User: The target is a cysteine rich repeat-containing protein from Pseudomonas pohangensis.

Target sequence: MKKFFCALLITALLPSVSQAGNPALCYSIKNQDQKNQCLAVTQNQKALCYSIKDSDMKNACLAQVGGEQSRCYSIKDREQKERCLAEY

Starting nanobody, numbered sequentially along the chain: QVQLQESGGGLVQAGGSLRLSCAASGRTLFIVEMGWYRQAPGKERELVATIDDDGNANYADSVRGRFTIARDNAKNTVYLQMNSLNPEDTAVYYCNAEKFVNGGLLVETYWGQGTQVTVSS

Structure prediction before any mutation:
Amino acid sequence: MKKFFCALLITALLPSVSQAGNPALCYSIKNQDQKNQCLAVTQNQKALCYSIKDSDMKNACLAQVGGEQSRCYSIKDREQKERCLAEY
Amino acid sequence: QVQLQESGGGLVQAGGSLRLSCAASGRTLFIVEMGWYRQAPGKERELVATIDDDGNANYADSVRGRFTIARDNAKNTVYLQMNSLNPEDTAVYYCNAEKFVNGGLLVETYWGQGTQVTVSS
Repeated sequence: MKKFFCALLITALLPSVSQAGNPALCYSIKNQDQKNQCLAVTQNQKALCYSIKDSDMKNACLAQVGGEQSRCYSIKDREQKERCLAEY
Repeated sequence: QVQLQESGGGLVQAGGSLRLSCAASGRTLFIVEMGWYRQAPGKERELVATIDDDGNANYADSVRGRFTIARDNAKNTVYLQMNSLNPEDTAVYYCNAEKFVNGGLLVETYWGQGTQVTVSS
């Protein structure tokens, strides 16, 4: 239901970025791509998306962390693409 | 720090082809991705194709199978071969580059000035 209000809430709640930014939980993830995605999201750090090797997961990360919806249309797996687009 | 120069745009008939080039100059070390975006009048800019420094290409659904991206890392140049063009491909095409800075902690984004592609029906 909420498509872009998260960006405004995130800017208004800069201290609360730490609420989504608990990277300690990411280090228990064994899959490197999933760990890097977790770290990129929790730390709001687009550079970590580029460490992801799976192209669909990298595009989803860049769309979410970089705020770039059109990256979703490069995702090949239908379910992952639909999930990516639903965040908009 | 990075300047991008596009070339190769122009007017072409539907069904035709064009080849775009984008040369990066300046401080080009650590560019991790180059790509092409496009923006038609009244529309939001959209990704067309990207290629990373390992040569892995990525395409928007609307162009997959018709467009091919290639990268020459030694020349810091990216190419977009556009085949089977149709009027919906009409847009300004922008080259972009993503570069690691600050020891790899940050990414800076650079844009070219754009090159017009017009596909007549």

Every structure and binding outcome here comes from prediction, not measurement.

The first mutant changes the binder's Glu98 to Ser in CDR3. Glu98 forms a salt bridge with target Lys46 and rests against Tyr50. What happens?

Advisor: This is predicted to greatly diminish binding, and no reliable pose emerges. Serine is short and uncharged, so losing the salt bridge is the likely cause.

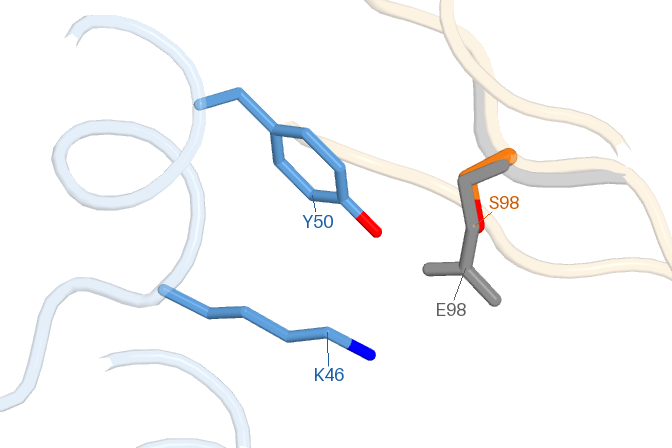
Glu98 to Ser overlaid on the baseline pose near Lys46 and Tyr50, with the old side chain gray, the new one orange and target residues blue. Only one of the repeated predictions is pictured each time, with dashes for its possible hydrogen bonds; the text follows the consensus of the predictions, so the two can differ.

User: What about Asn102 to Asp? This CDR3 residue has no consistent contact with the target.

Advisor: The substitution is predicted to boost binding, and the mutant becomes the baseline. Aspartate makes no consistent contact either, so the contacts leave the gain unexplained.

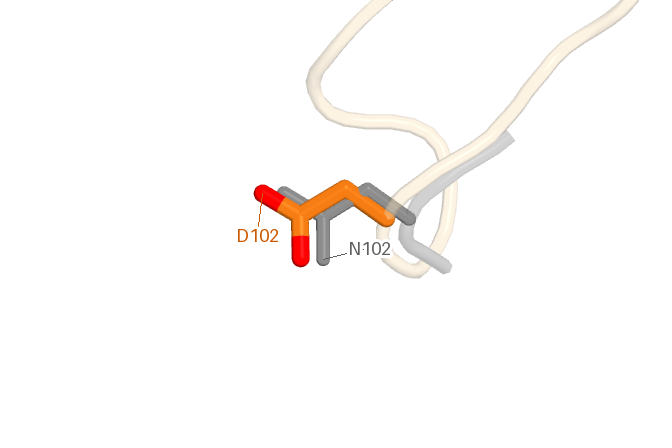
Asn102 to Asp, with no target residue near enough to draw.

User: In CDR1, Val32 lies against target Tyr50. How does Val32 to Pro fare?

Advisor: It is predicted to boost binding and joins the baseline. Proline keeps the Tyr50 contact. Elsewhere, binder Tyr37 gains a hydrogen bond to target Arg71, while binder Tyr59 loses its backbone bond to Ser74. The proline ring may stiffen the loop in a useful shape.

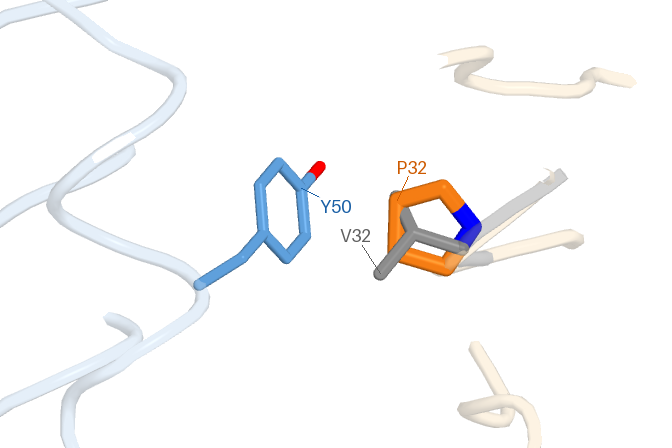
Val32 to Pro beside target Tyr50.

User: Val107 in CDR3 packs against target Ala47 and Tyr50. What does Val107 to Ala do?

Advisor: It is predicted to diminish binding sharply. Alanine still touches both, but probably fills the space less well. The binder's hydrogen bonds also shift: Tyr37 and Leu105 lose theirs to target Arg71 and Gln45, while Tyr59 and Thr109 gain bonds to target Ser74 and Lys46.

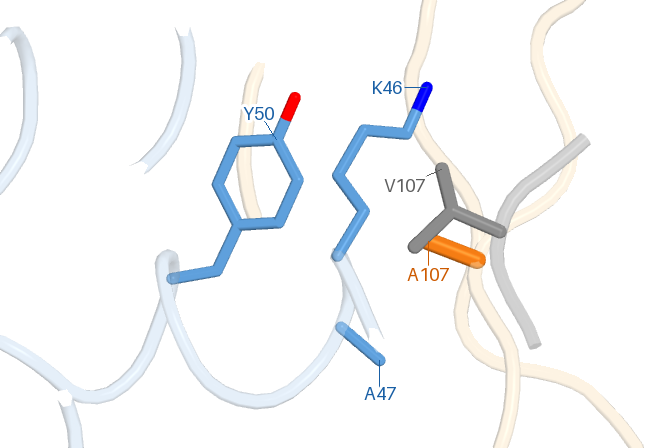
Val107 to Ala near target Lys46, Ala47 and Tyr50.

User: And Val107 to Arg, at that same contact with Ala47 and Tyr50?

Advisor: This too is predicted to greatly diminish binding, with no dependable pose. Arginine brings length and positive charge near target Lys46. Together, the two mutants suggest a site suited to a medium-sized hydrophobic side chain.

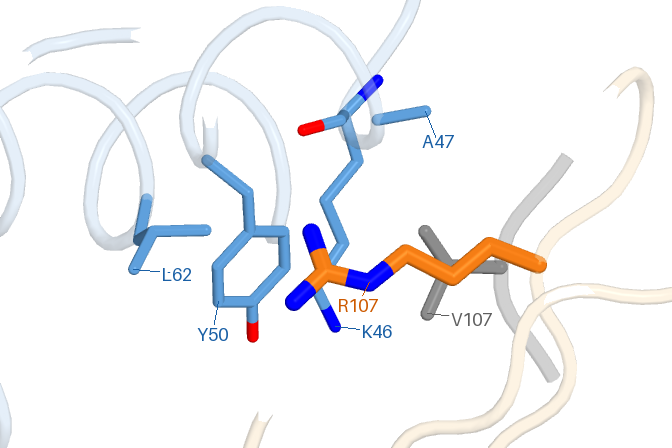
Val107 to Arg overlaid on the baseline pose near target Lys46, Ala47, Tyr50 and Leu62.

User: Phe100 in CDR3 also sits against target Ala47 and Tyr50. What about Phe100 to Arg?

Advisor: The substitution is predicted to diminish binding severely, and the complex cannot be modelled with confidence. A flexible, charged chain is probably a poor replacement for a flat ring on this patch.

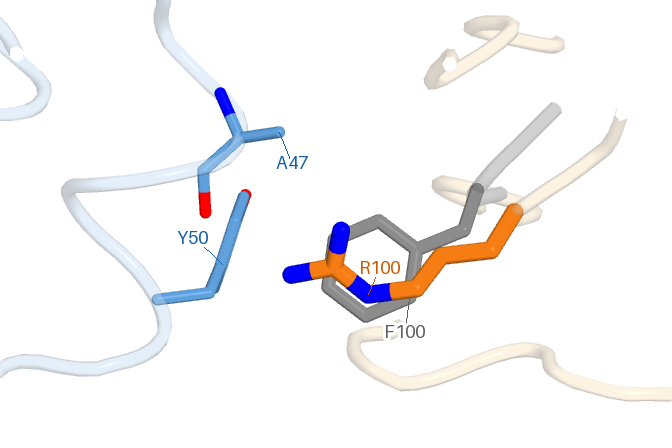
Phe100 to Arg overlaid on the baseline pose near target Ala47 and Tyr50.

User: Glu33 in CDR1 packs against and hydrogen-bonds to target Tyr50, and forms a salt bridge with Arg71. How does Glu33 to Leu do?

Advisor: It is predicted to greatly diminish binding, leaving no trustworthy pose. Leucine has similar bulk but can make neither polar interaction, which suggests the carboxylate matters.

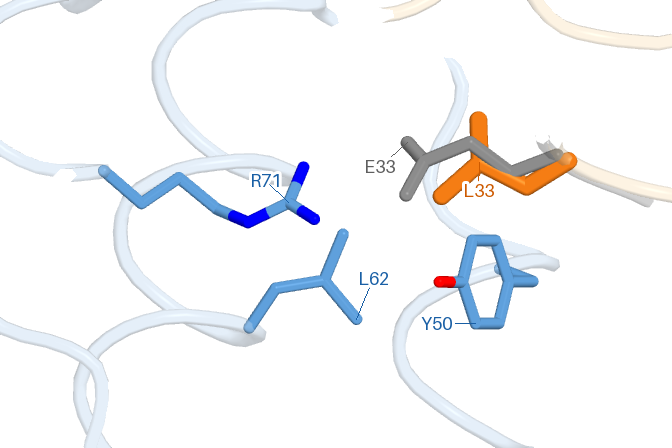
Glu33 to Leu overlaid on the baseline pose near target Tyr50, Leu62 and Arg71.

User: Thr50 in the binder's CDR2 only grazes target Arg71. What follows from Thr50 to Asn?

Advisor: That is predicted to diminish binding steeply, and the pose becomes uncertain. So light a contact does not explain the loss, though the branched threonine may support the binder's own strand.

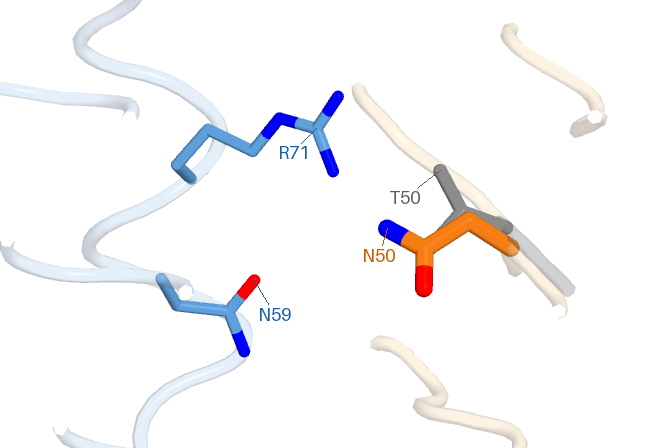
Thr50 to Asn near target Asn59 and Arg71.

User: Asp52 in CDR2 forms a salt bridge with target Lys58. What about Asp52 to Thr?

Advisor: The mutant is predicted to greatly diminish binding. Threonine hardly reaches Lys58, and binder Tyr37 loses its bond to Arg71. The likely trouble is giving up the salt bridge with nothing in its place.

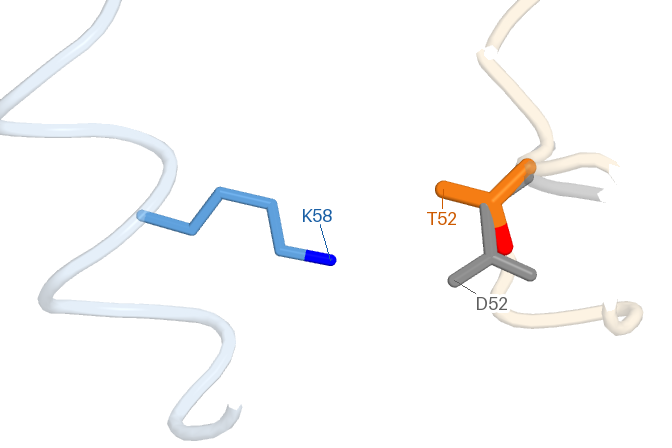
Asp52 to Thr beside target Lys58.

User: Back at Glu33, with its bonds to target Tyr50 and Arg71, what does Glu33 to Gly do?

Advisor: It is predicted to diminish binding drastically, and no convincing pose forms. Glycine gives up the packing as well as the charge. As with leucine, the missing carboxylate is a plausible cause.

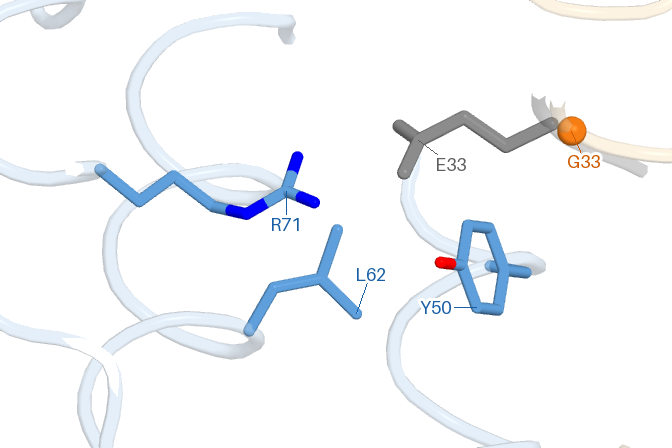
Glu33 to Gly overlaid on the baseline pose near target Tyr50, Leu62 and Arg71.

User: The binder's Asn58, in CDR2, hydrogen-bonds to target Asn59 and Ser74. How about Asn58 to Tyr?

Advisor: This substitution is predicted to greatly diminish binding, with no reliable placement on the target. The large ring probably crowds a tight polar site.

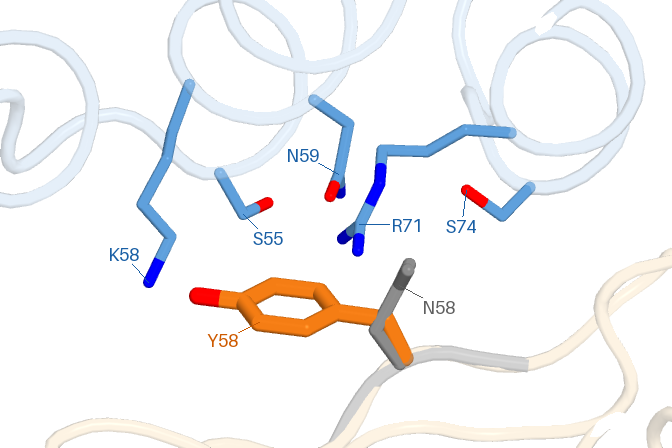
Asn58 to Tyr overlaid on the baseline pose near target Ser55, Lys58, Asn59, Arg71 and Ser74.

User: What does Asp52 to Phe do, at the salt bridge with target Lys58?

Advisor: It is predicted to boost binding, so the baseline now carries it. The ring packs against target Tyr50, Lys58 and Leu62, although binder Asn58 and Arg64 lose their hydrogen bonds to Ser74. Unlike threonine, phenylalanine seems to bury enough nonpolar surface to more than repay the lost salt bridge.

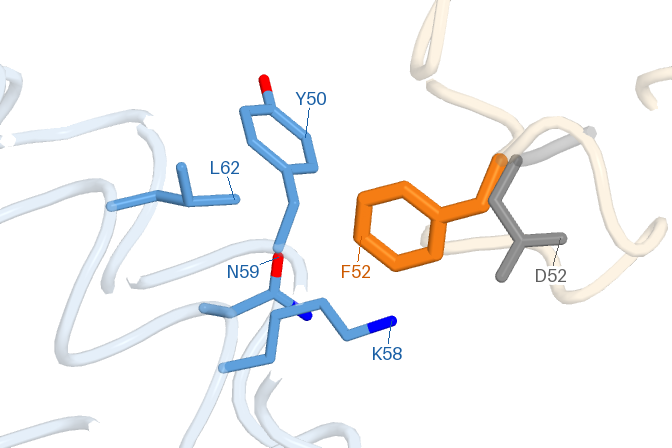
Asp52 to Phe among target Tyr50, Lys58, Asn59 and Leu62.

User: Leu105 in CDR3 makes a backbone hydrogen bond to target Gln45. What about Leu105 to Asp?

Advisor: Predicted binding is about unchanged, and the baseline keeps leucine. The bond persists, probably because it does not depend on the side chain.

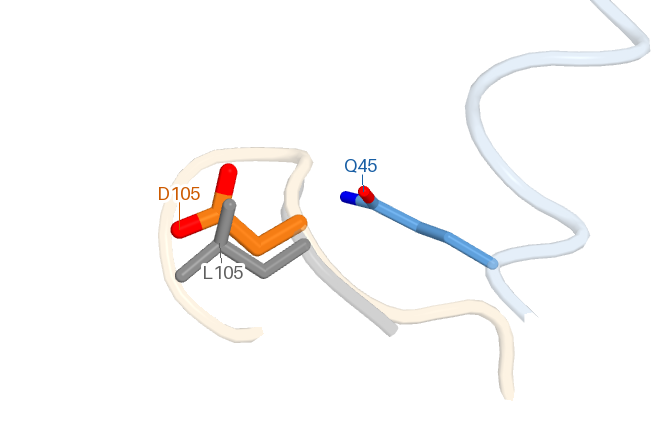
Leu105 to Asp beside target Gln45.

User: The binder's Tyr59, in CDR2, now just brushes target Tyr73 and Ser74. How does Tyr59 to Asn fare?

Advisor: It is predicted to leave binding much the same and is not kept. Asparagine touches both just as lightly, while binder Arg64 loses contact with Lys76. The ring appears to contribute little.

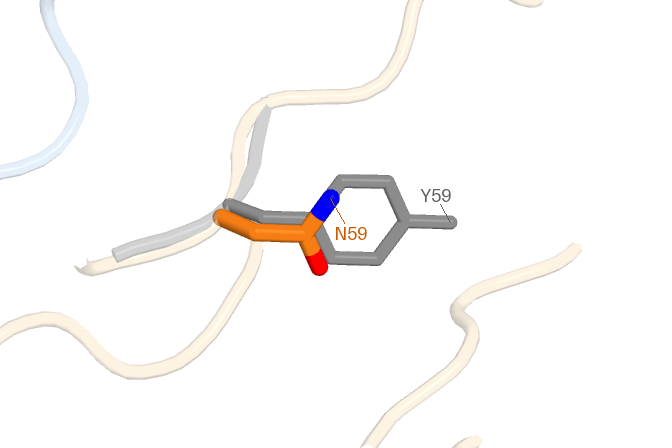
Tyr59 to Asn, with no target residue near enough to draw.

User: Binder Asn58 now hydrogen-bonds only to target Asn59. What happens with Asn58 to Gln?

Advisor: That is predicted to diminish binding. Glutamine keeps the bond and also presses against Asn59, so the extra contact brings no benefit. Its added length may fit awkwardly, a milder version of tyrosine's apparent problem.

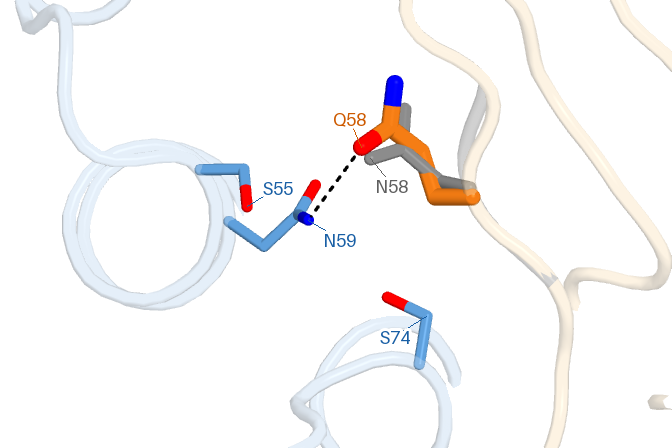
Asn58 to Gln near target Ser55, Asn59 and Ser74.

User: And Asn58 to Ser, at that same bond to target Asn59?

Advisor: Predicted binding holds roughly steady, and asparagine stays. Serine preserves the bond, though binder Arg64 slips away from Lys76. A small polar side chain seems sufficient here.

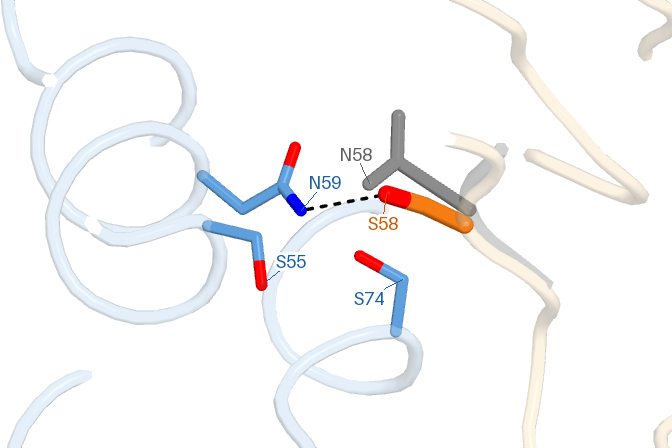
Asn58 to Ser near target Ser55, Asn59 and Ser74.

User: What about Phe100 to His, where the ring meets target Ala47 and Tyr50?

Advisor: The substitution is predicted to make little difference to binding, so phenylalanine remains. Histidine packs against both residues, while binder Arg64 again loses its Lys76 contact. Set beside arginine, this suggests that a flat aromatic ring is what counts.

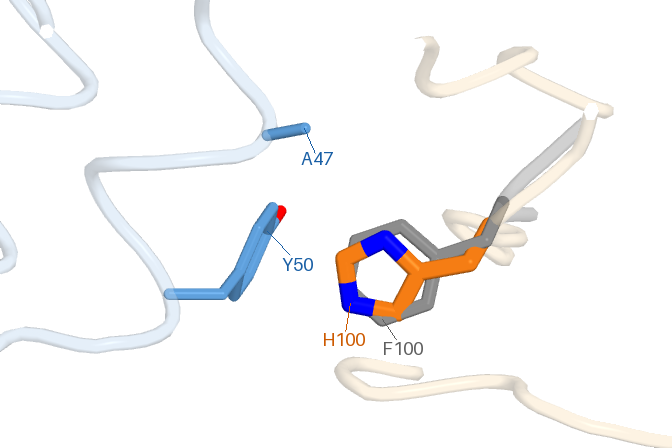
Phe100 to His beside target Ala47 and Tyr50.

User: Which design comes out best overall?

Advisor: The baseline carrying Val32 to Pro, Asp52 to Phe and Asn102 to Asp. Together they are predicted to greatly boost binding over the starting nanobody, and the interface is modelled with confidence.

Final sequence: QVQLQESGGGLVQAGGSLRLSCAASGRTLFIPEMGWYRQAPGKERELVATIFDDGNANYADSVRGRFTIARDNAKNTVYLQMNSLNPEDTAVYYCNAEKFVDGGLLVETYWGQGTQVTVSS

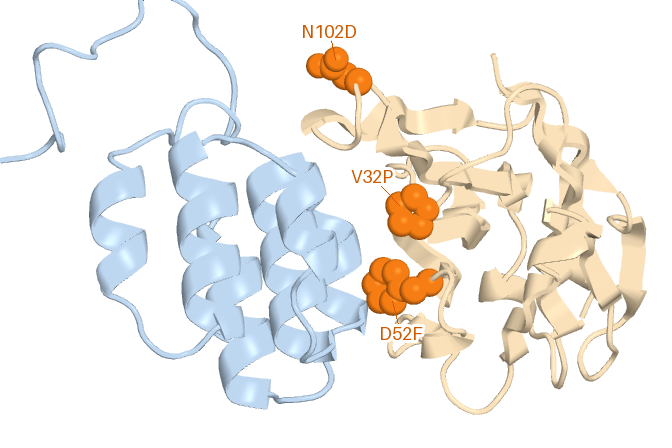
The whole final complex, with the target pale blue, the binder pale orange and the side chains that differ from the start as orange spheres.

User: What does this target want from a binder?

Advisor: The predictions favor close packing around the target's helical Tyr50 and neighboring Ala47. On the binder, that means proline at 32, a large hydrophobic ring at 52 that also reaches target Lys58 and Leu62, an aromatic ring at 100 and valine at 107.

They also favor acids beside this patch, with binder Glu33 pairing with target Arg71 and Glu98 with Lys46. Binder position 58 suits a small polar residue facing target Asn59. Threonine is preferred to asparagine at 50, and aspartate to asparagine at 102, for unclear reasons. Positions 59 and 105 each tolerate the one substitution tried.

The binder's framework adds modelled contacts that no substitution tests directly: Tyr37 with target Glu68 and Arg71, Leu47 with Ser70 and Arg71, and Asp61 with Tyr73 and Lys81.

The predictions argue against removing the acids at 33 or 98, placing arginine at 100 or 107, shrinking Val107, enlarging Asn58, or giving up the salt bridge at 52 without packing to replace it.